The target was the cysteine-rich CPCC domain-containing protein from Streptomyces.

Target sequence (residues unprefixed): MENSTETACRICGYDDSDALFDEYGVPQYVICPCCGNESGLGDDSVSQVRELRGLWVATGAPWAEPGMRPDDWDVLRQLTAVPPQWR

Starting antibody Fv (heavy chain H:, light chain L:, each numbered sequentially): VH: QVQLQESGPGLVKPSETLSLTCTVSGGFSSLAYWSWIRQPPGKGLEWIGYIYPSGSTNYNPSLKSRVTISVDTAKNQFSLNLNSVTAADTAVYYCARDRKFGFLSPNHGLIISVWGQGTPVTVSS VL: DIVMTQSPLSLPVTPGEPASMSCRSSQSLLYRNIVNLLDWYLQKPGQSPQLLIYLGKLRASGVSDRFSGSGSGTNFTLKISRVEAEDVGVYYCMQSVENPLTFGPGTKVDIK

Here is the predicted structure of the unmutated complex.
């Protein structure tokens, strides 16, 4: 039984089509250039995901890779991309 | 998944240079920090330093005069050179991948998320 | 350098019972009044260390919720709610506030 590949960051919703979790749910250990979260290191619990998101937002939602941030980027719009099950 | 494997000679003569390589499989992220840690026999852990792939390095001040960490992104490798070794440098050497949350300032909050298996190095005549 | 200390250095435990160990730092690890830059690692016999708890209280993926981290500033605690045989090993705390990164001396957990 296959699940869909996850490409959206569980913390911030950033999605560049790289697999973060494969079709079997196996984490790929990819570091999100937006929030800096690494798939497979603490993002398998909704409560910890929410805590990490809170820390990220409370400190100004800085990009882990600032050069990749779009000019018109907004954290509130970014958060609308968070998959519903991880909100 | 990301895996790290140390390689290099297990025996080094005093006053020579210890050279180790860490080979990374499963993804060589440009956002990760790549570090070396060592553990002398029966003792605790000592951080040696890290390299960020842009070339930025940071070393333990106690070792800074003798240490070089370098990266070869084409080979998915990073390396440790420790000059002028003595018996005190006998240890298990670990390579590691670190992460830093973007909400932390530079040089703060490195988390050693993935460790290699470790390679024992003995310094002896 | 920030000096890290741990107590007890040796902690004999019985499976099924709770266990607790402490870590203290010579300087506050609370960064910007938001987060403690204190991590816990477990080194099981014959293995390399593995990340257990980070930022004082967050569990790494796959780490049982039997493990909890608490404390702030200079005084931190790691608790195991019910010890299992697989929890044997040396528990190290580490600070990441300043260079050099420094570890505590470890608490060795053994089944008695």
């Amino acid at each position: 039984m296959e699940n869909s590949t996850e490409t959206a960051c569980r913390i911030c919703g950033y999605d560049d089509s790289d697999a973060l979790f494969d079709e079997y749910g196996v984490p790929q250990y990819v570091i999100c250039p937006c929030c800096g979260n690494e798939s497979g290191l603490g993002d398998d619990s909704v409560s910890q995901v929410r805590e990490l998101r809170g820390l990220w937002v409370a400190t100004g939602a800085p990009w882990a890779e600032p050069g990749m941030r779009p000019d018109d980027w907004d954290v509130l719009r970014q958060l609308t991309a968070v998959p519903p099950q991880w909100r | 998944q990301v895996q790290l494997q140390e390689s290099g000679p297990g025996l080094v003569k005093p006053s020579e240079t210890l050279s180790l390589t860490c080979t990374v499989s499963g993804g060589f992220s440009s956002l990760a920090y790549w570090s070396w840690i060592r553990q002398p026999p029966g003792k605790g852990l000592e951080w040696i330093g890290y390299i960020y792939p842009s070339g930025s390095t940071n070393y333990n001040p106690s070792l800074k005069s003798r240490v070089t960490i370098s990266v070869d992104t084409a080979k998915n490798q990073f390396s440790l050179n420790l000059n002028s070794v003595t018996a005190a440098d006998t240890a298990v050497y670990y390579c590691a991948r670190d992460r830093k949350f973007g909400f932390l300032s530079p040089n703060h909050g490195l988390i050693i998320s993935v460790w290699g298996q470790g390679t024992p190095v003995t310094v002896s005549s | 350098d920030i000096v890290m200390t741990q107590s007890p250095l040796s902690l004999p435990v019985t499976p099924g019972e709770p266990a607790s160990m402490s870590c203290r730092s010579s300087q506050s690890l609370l960064y910007r009044n938001i987060v403690n830059l204190l991590d816990w690692y477990l080194q099981k016999p014959g293995q390399s260390p593995q990340l257990l708890i980070y930022l004082g209280k967050l569990r790494a993926s796959g780490v049982s919720d039997r493990f909890s981290g608490s404390g702030s500033g200079t005084n931190f605690t790691l608790k195991i709610s019910r010890v299992e045989a697989e929890d044997v090993g040396v528990y190290y705390c580490m600070q990441s506030v300043e260079n050099p990164l420094t570890f505590g001396p470890g608490t060795k957990v053994d089944i008695k």

All structures and all effects on binding were computed predictions, and none was measured.

L:L55F performed on a par with the template, initially the starting design, and was not retained. The CDR-L2 leucine had only grazed target L55, whereas phenylalanine rested against L52, and L:L51 gained contact with L41. This extra hydrophobic contact brought no evident benefit.

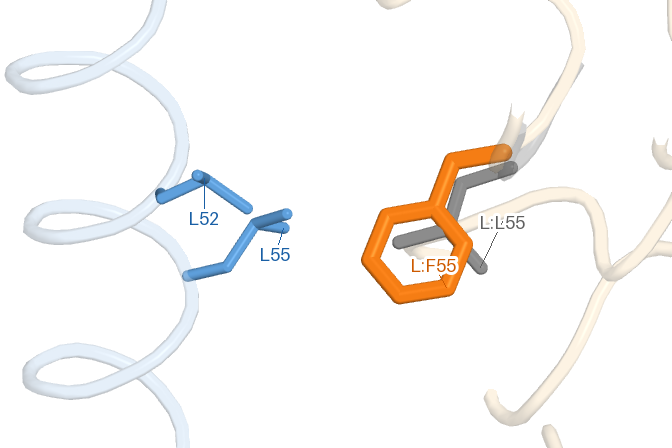
L:L55F near target L52 and L55, with the old side chain in gray, the new one in orange and target residues in blue. The close-ups each come from a single predicted structure, whose polar contacts are dashed; some don't hold up in repeat predictions, and the text doesn't count them.

L:L55Q+L:S61Y underperformed in silico. The glutamine scarcely reached L52 and L55. The CDR-L2 serine L:S61 had hydrogen-bonded to the backbone of G40 and G42 and touched L41; tyrosine instead lay against P27 and G40, with a main-chain bond to G40. H:R99 also lost its bond to the L41 backbone. A small hydroxyl may suit this glycine-rich loop better, although neither substitution was tested alone.

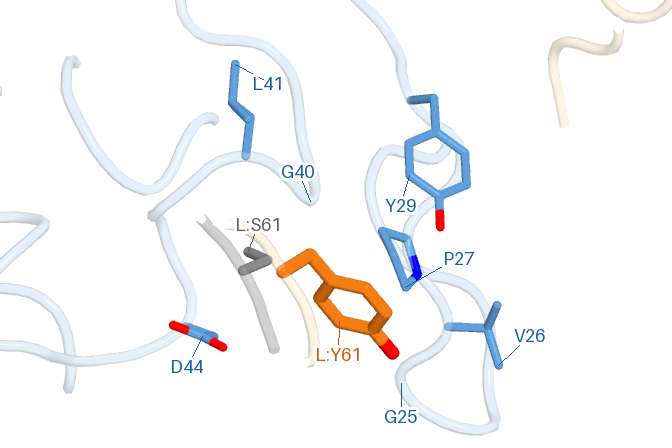
L:S61Y near target P27, G40 and L41.

L:L58F outperformed the template in silico and replaced it. In CDR-L2, the leucine had lain against Q48, E51 and L52; phenylalanine kept these contacts and also reached target L55. The broader ring probably covered this helix face more fully. Nearby, L:Y54 gained contact with L41, while H:R99 and L:S61 lost interactions with it.

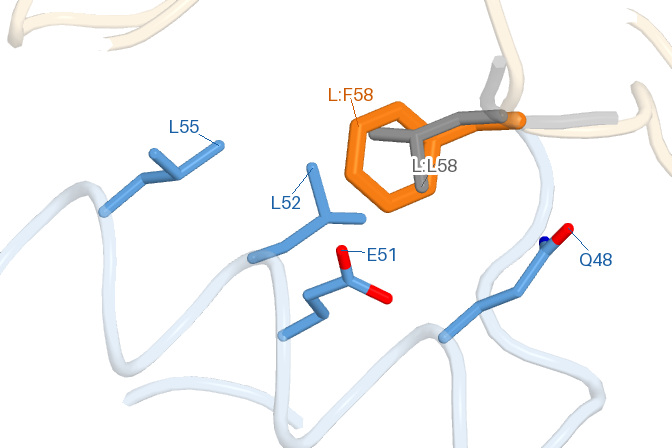
L:L58F beside target Q48, E51, L52 and L55.

L:K57S made no appreciable difference and was set aside. The CDR-L2 lysine had formed a salt bridge with E51, whereas serine only brushed Q48. H:R99 regained its hydrogen bond to the L41 backbone. The salt bridge thus appeared dispensable in this template, or its loss was offset.

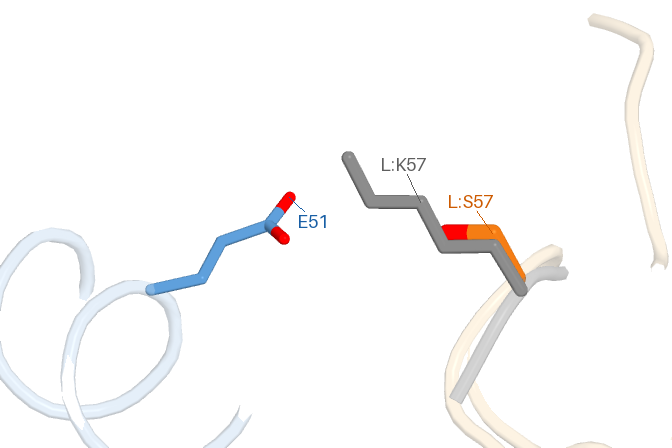
L:K57S near target E51.

With H:F101T, predicted performance was essentially unchanged, and the template was kept. Phenylalanine at this CDR-H3 position had contacted N37 and L52, but threonine made no persistent target contact. Neighboring H:F103 gained contact with P62, which may have compensated.

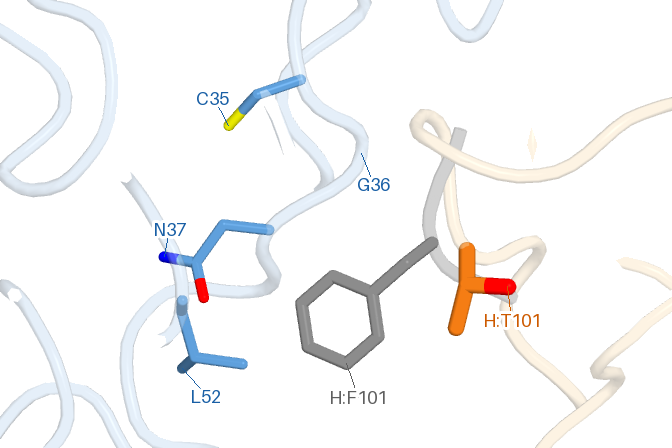
H:F101T near target N37 and L52.

L:F58V underperformed the template in silico. Of the ring's contacts with Q48, E51, L52 and L55, valine preserved only that with L52. L:S61 also exchanged its bond to the G42 backbone for one to D44. Hydrophobicity alone seemed insufficient at L:58, where a longer side chain was probably needed to span the helix surface.

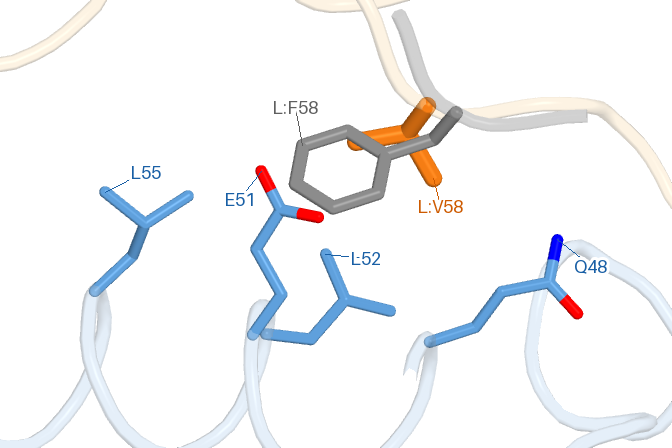
L:F58V beside target Q48, E51, L52 and L55.

The L:R59P variant also underperformed in silico. This CDR-L2 residue hydrogen-bonded to Q48 through its backbone both before and after substitution, so its direct contact did not explain the result. L:S61 lost its bond to the G42 backbone, possibly because proline constrained the loop.

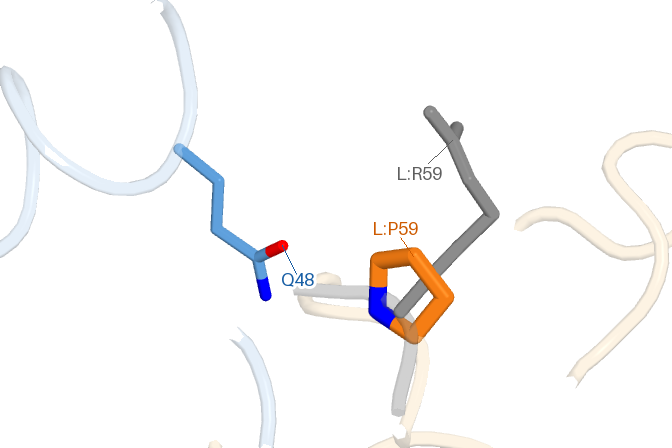
L:R59P beside target Q48.

Introducing L:F58D yielded a variant that underperformed in silico. Aspartate gave up the ring's packing along the helix and placed a negative charge near E51. Contact between H:F101 and N37 disappeared, as did the bonds from L:Y54 and L:S61 to the backbone of L41 and G42, respectively. Lost coverage, as with valine, was a likely cause, perhaps compounded by repulsion.

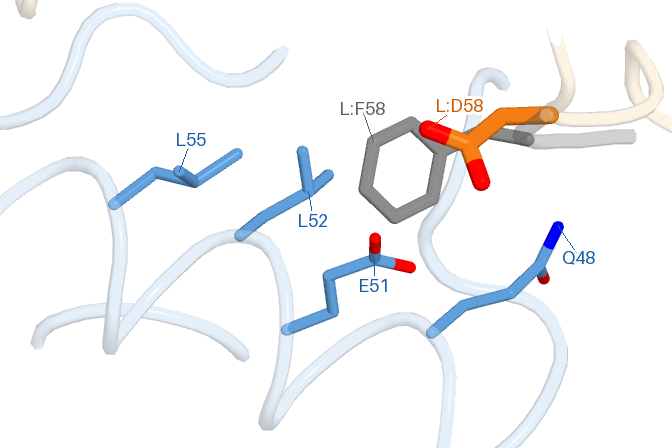
L:F58D beside target Q48, E51, L52 and L55.

H:K100R outperformed the template in silico and was carried forward. The CDR-H3 lysine had made only glancing contact with G36, whereas arginine hydrogen-bonded to the A64 backbone. Its long side chain and guanidinium donors plausibly suited it to reaching this loop. Contacts with L41 also shifted from L:Y54 back to H:R99 and L:S61.

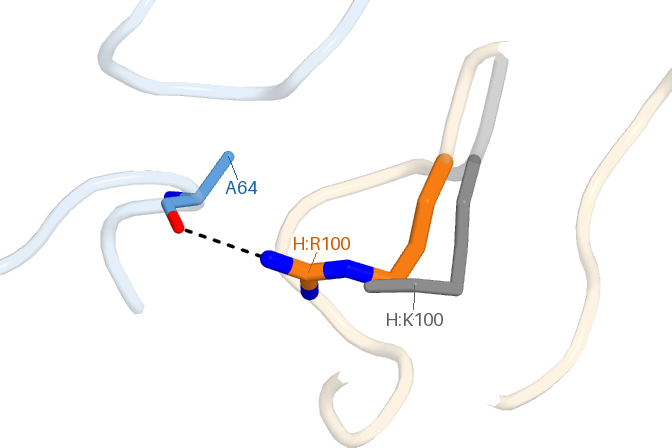
H:K100R near target A64.

L:K57T underperformed in silico. Like serine earlier, threonine lost the salt bridge with E51 and only skimmed Q48, while L:Y54 gained a bond to the L41 backbone and L:S61 touched G40. Because serine had been tolerated, the missing bridge alone did not account for the decline. Threonine's branched shape or the changed template may have mattered.

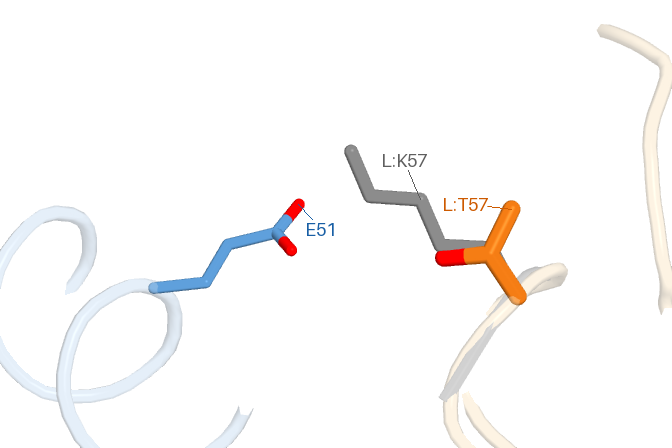
L:K57T near target E51.

The H:R99A variant outperformed the template in silico and succeeded it. This CDR-H3 arginine had lain against I31, E38 and L41 and hydrogen-bonded to the L41 backbone; alanine hardly reached E38. However, H:F101, H:I111 and L:Y54 all gained contact with L41, while L:S61 lost it. Removing a bulky, charged side chain apparently let more hydrophobic neighbors close around the target leucine.

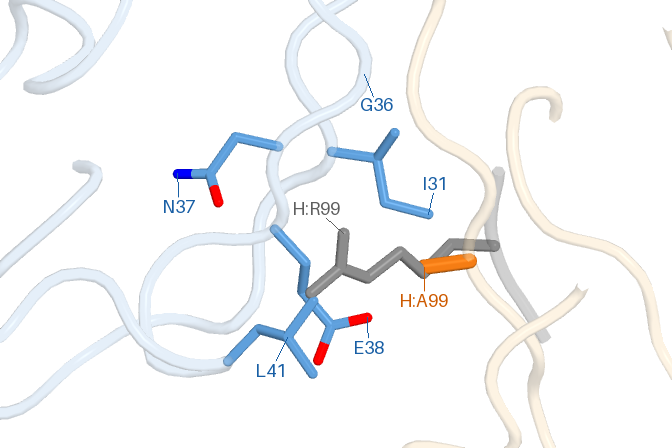
H:R99A near target I31, E38 and L41.

H:R100D underperformed in silico by a wide margin. The hydrogen bond to the A64 backbone was lost, and aspartate only grazed G36. Lysine had also lacked that bond, so charge reversal may have contributed to the large decline: the target is acidic overall, and E65 adjoins A64.

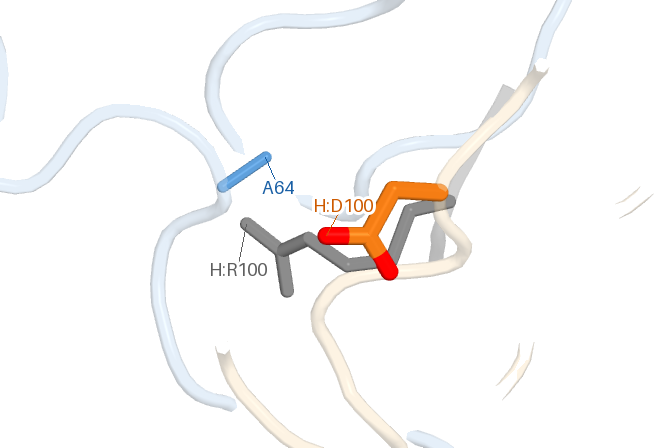
H:R100D near target A64.

Together, H:N58Y+H:G102A outperformed the template in silico, and both were adopted. H:58, in CDR-H2, made no stable target contact as either residue. In CDR-H3, alanine preserved the glycine's main-chain hydrogen bond with C35 and added packing against C35, P62, W63 and A64. H:R97 also gained packing against Y29. A methyl group filling a small recess offered a plausible explanation, but the contribution of each substitution was not isolated.

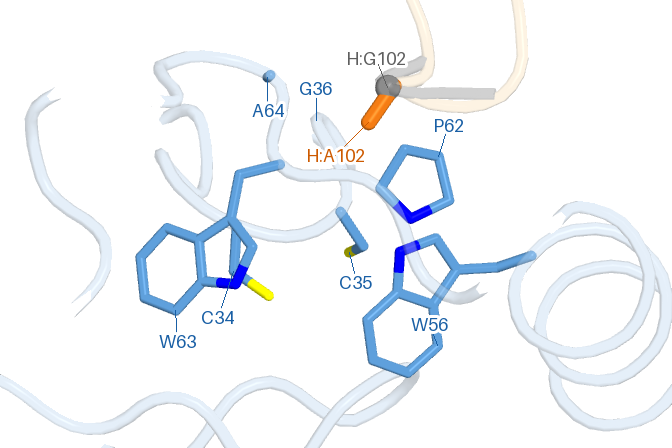
H:G102A among target C35, P62, W63 and A64.

L:V97L was effectively neutral in silico and was not kept. Neither valine nor leucine at this CDR-L3 position engaged the target consistently, so the added carbon had no apparent partner.

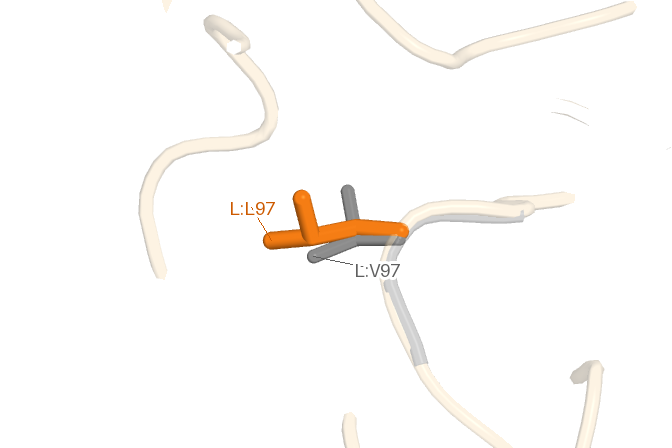
L:V97L, with no target residue close enough to be drawn.

With H:F101H, the design underperformed in silico. Histidine maintained contact with N37 and L52 but not with L41. H:V2 also lost contact with Y29, and L:S61 lost its bond to D44 while touching G40. Threonine had been tolerated here, but before H:R99A brought H:F101 against L41. A hydrophobic ring may therefore have become more valuable in the later template.

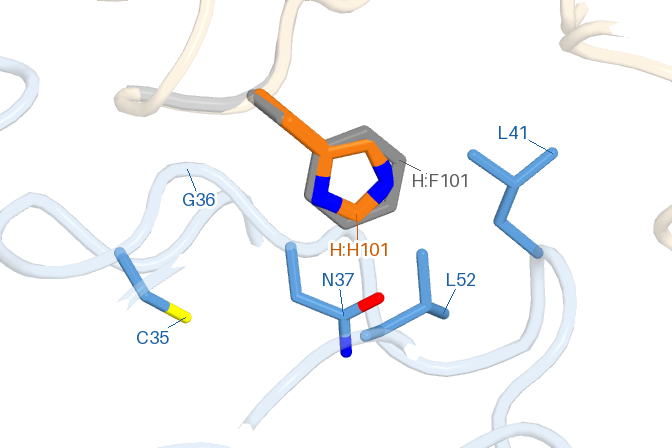
H:F101H near target N37, L41 and L52.

H:N107G+L:N99L roughly matched the template in silico and was not adopted. These positions, in CDR-H3 and CDR-L3 respectively, had no lasting contact with the target before or after substitution, consistent with the lack of effect.

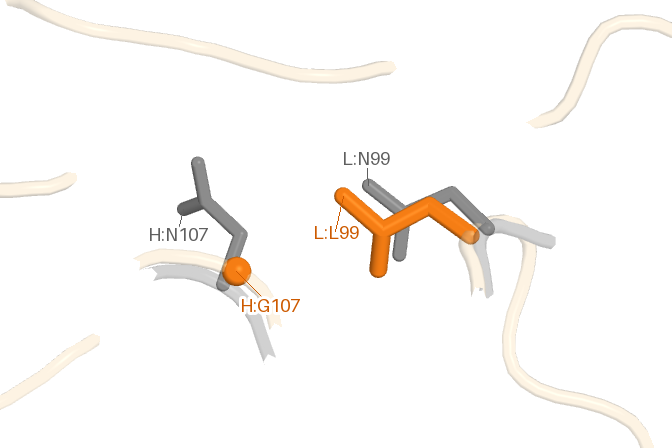
H:N107G+L:N99L, with no target residue close enough to be drawn.

The H:A102Q variant markedly underperformed in silico. Glutamine touched C35, G36, P62 and A64, but lost the main-chain hydrogen bond with C35 and the contact with W63. Packing of H:R97 against Y29 and H:F101 against N37 was also lost, along with the bond from L:S61 to D44. The recess that accommodated glycine and alanine was probably too small for glutamine, forcing the loop out of position.

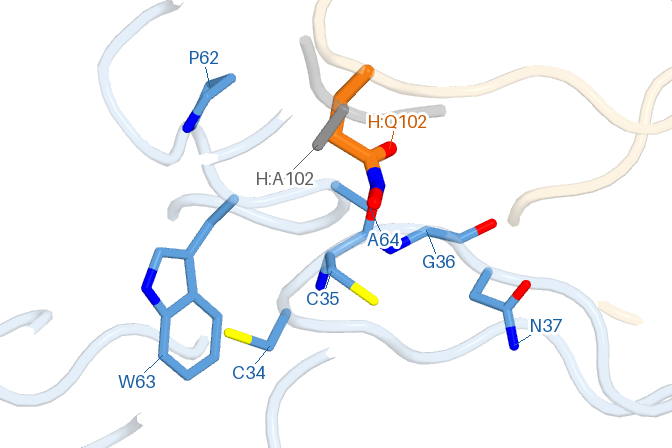
H:A102Q among target C35, G36, P62, W63 and A64.

L:Y54R underperformed the template in silico. The framework tyrosine had rested against L41 and G42; arginine still touched L41 and hydrogen-bonded to its backbone. H:S113 and L:L51 gained contact with L41, and H:A99 with I31, but H:F101 and H:I111 lost their hold on L41, and L:S61 its bond to D44. As with H:R99, an arginine beside this leucine appeared to disrupt a more favorable hydrophobic arrangement.

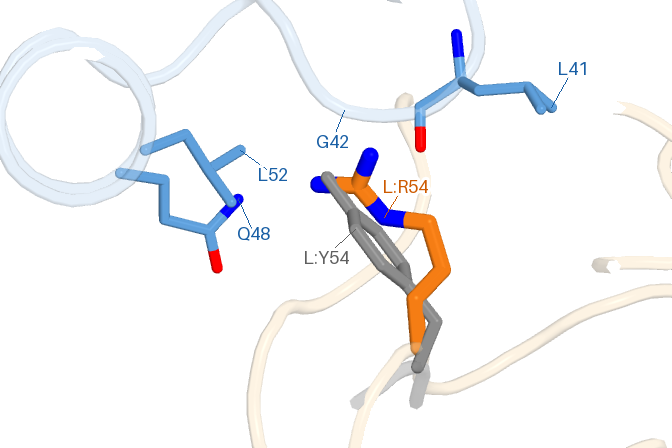
L:Y54R near target L41 and G42.

The best design carried H:N58Y+H:R99A+H:K100R+H:G102A+L:L58F. It far outperformed the starting design in silico, and its interface was predicted with confidence.

Final sequence: VH: QVQLQESGPGLVKPSETLSLTCTVSGGFSSLAYWSWIRQPPGKGLEWIGYIYPSGSTYYNPSLKSRVTISVDTAKNQFSLNLNSVTAADTAVYYCARDARFAFLSPNHGLIISVWGQGTPVTVSS VL: DIVMTQSPLSLPVTPGEPASMSCRSSQSLLYRNIVNLLDWYLQKPGQSPQLLIYLGKFRASGVSDRFSGSGSGTNFTLKISRVEAEDVGVYYCMQSVENPLTFGPGTKVDIK

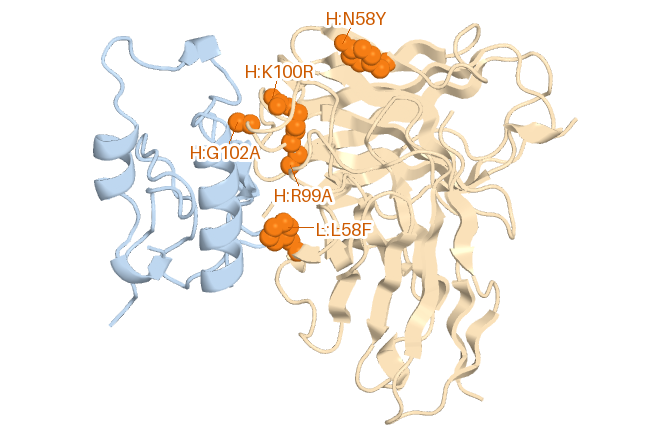
The final complex, with the target in pale blue, the binder in pale orange and side chains that differ from the start as orange spheres.

Overall, the predictions favored an interface carried mainly by CDR-H3 and CDR-L2. The target's helical face was best served by large hydrophobic side chains, with L:F58 against Q48, E51 and L52, and H:F103, which was never varied, against L52, L55, W56 and T59. Around L41, the preferred arrangement combined H:F101, H:I111 and L:Y54 with a small residue at H:99. The recess formed by C35 and P62 to A64 suited alanine at H:102, with its main-chain bond to C35 intact. Arginine was favored at H:100, although its bond to A64 was not evident in the final model.

Polar contacts in that model included H:R97 with E38 and the Y29 backbone, H:S113 with E38, H:Y52 with E65, L:K57 with E51, the L:R59 backbone with Q48, and L:S61 with D44 and the G40 to G42 backbone. Of these residues, only those in the light chain were varied, and no replacement improved on them.

The predictions most strongly disfavored a negative charge at H:100 and a bulky residue at H:102. They also argued against short or acidic side chains at L:58, arginine crowding L41, histidine at H:101, threonine at L:57 and proline at L:59. Variants that changed only positions away from the target offered no predicted gain.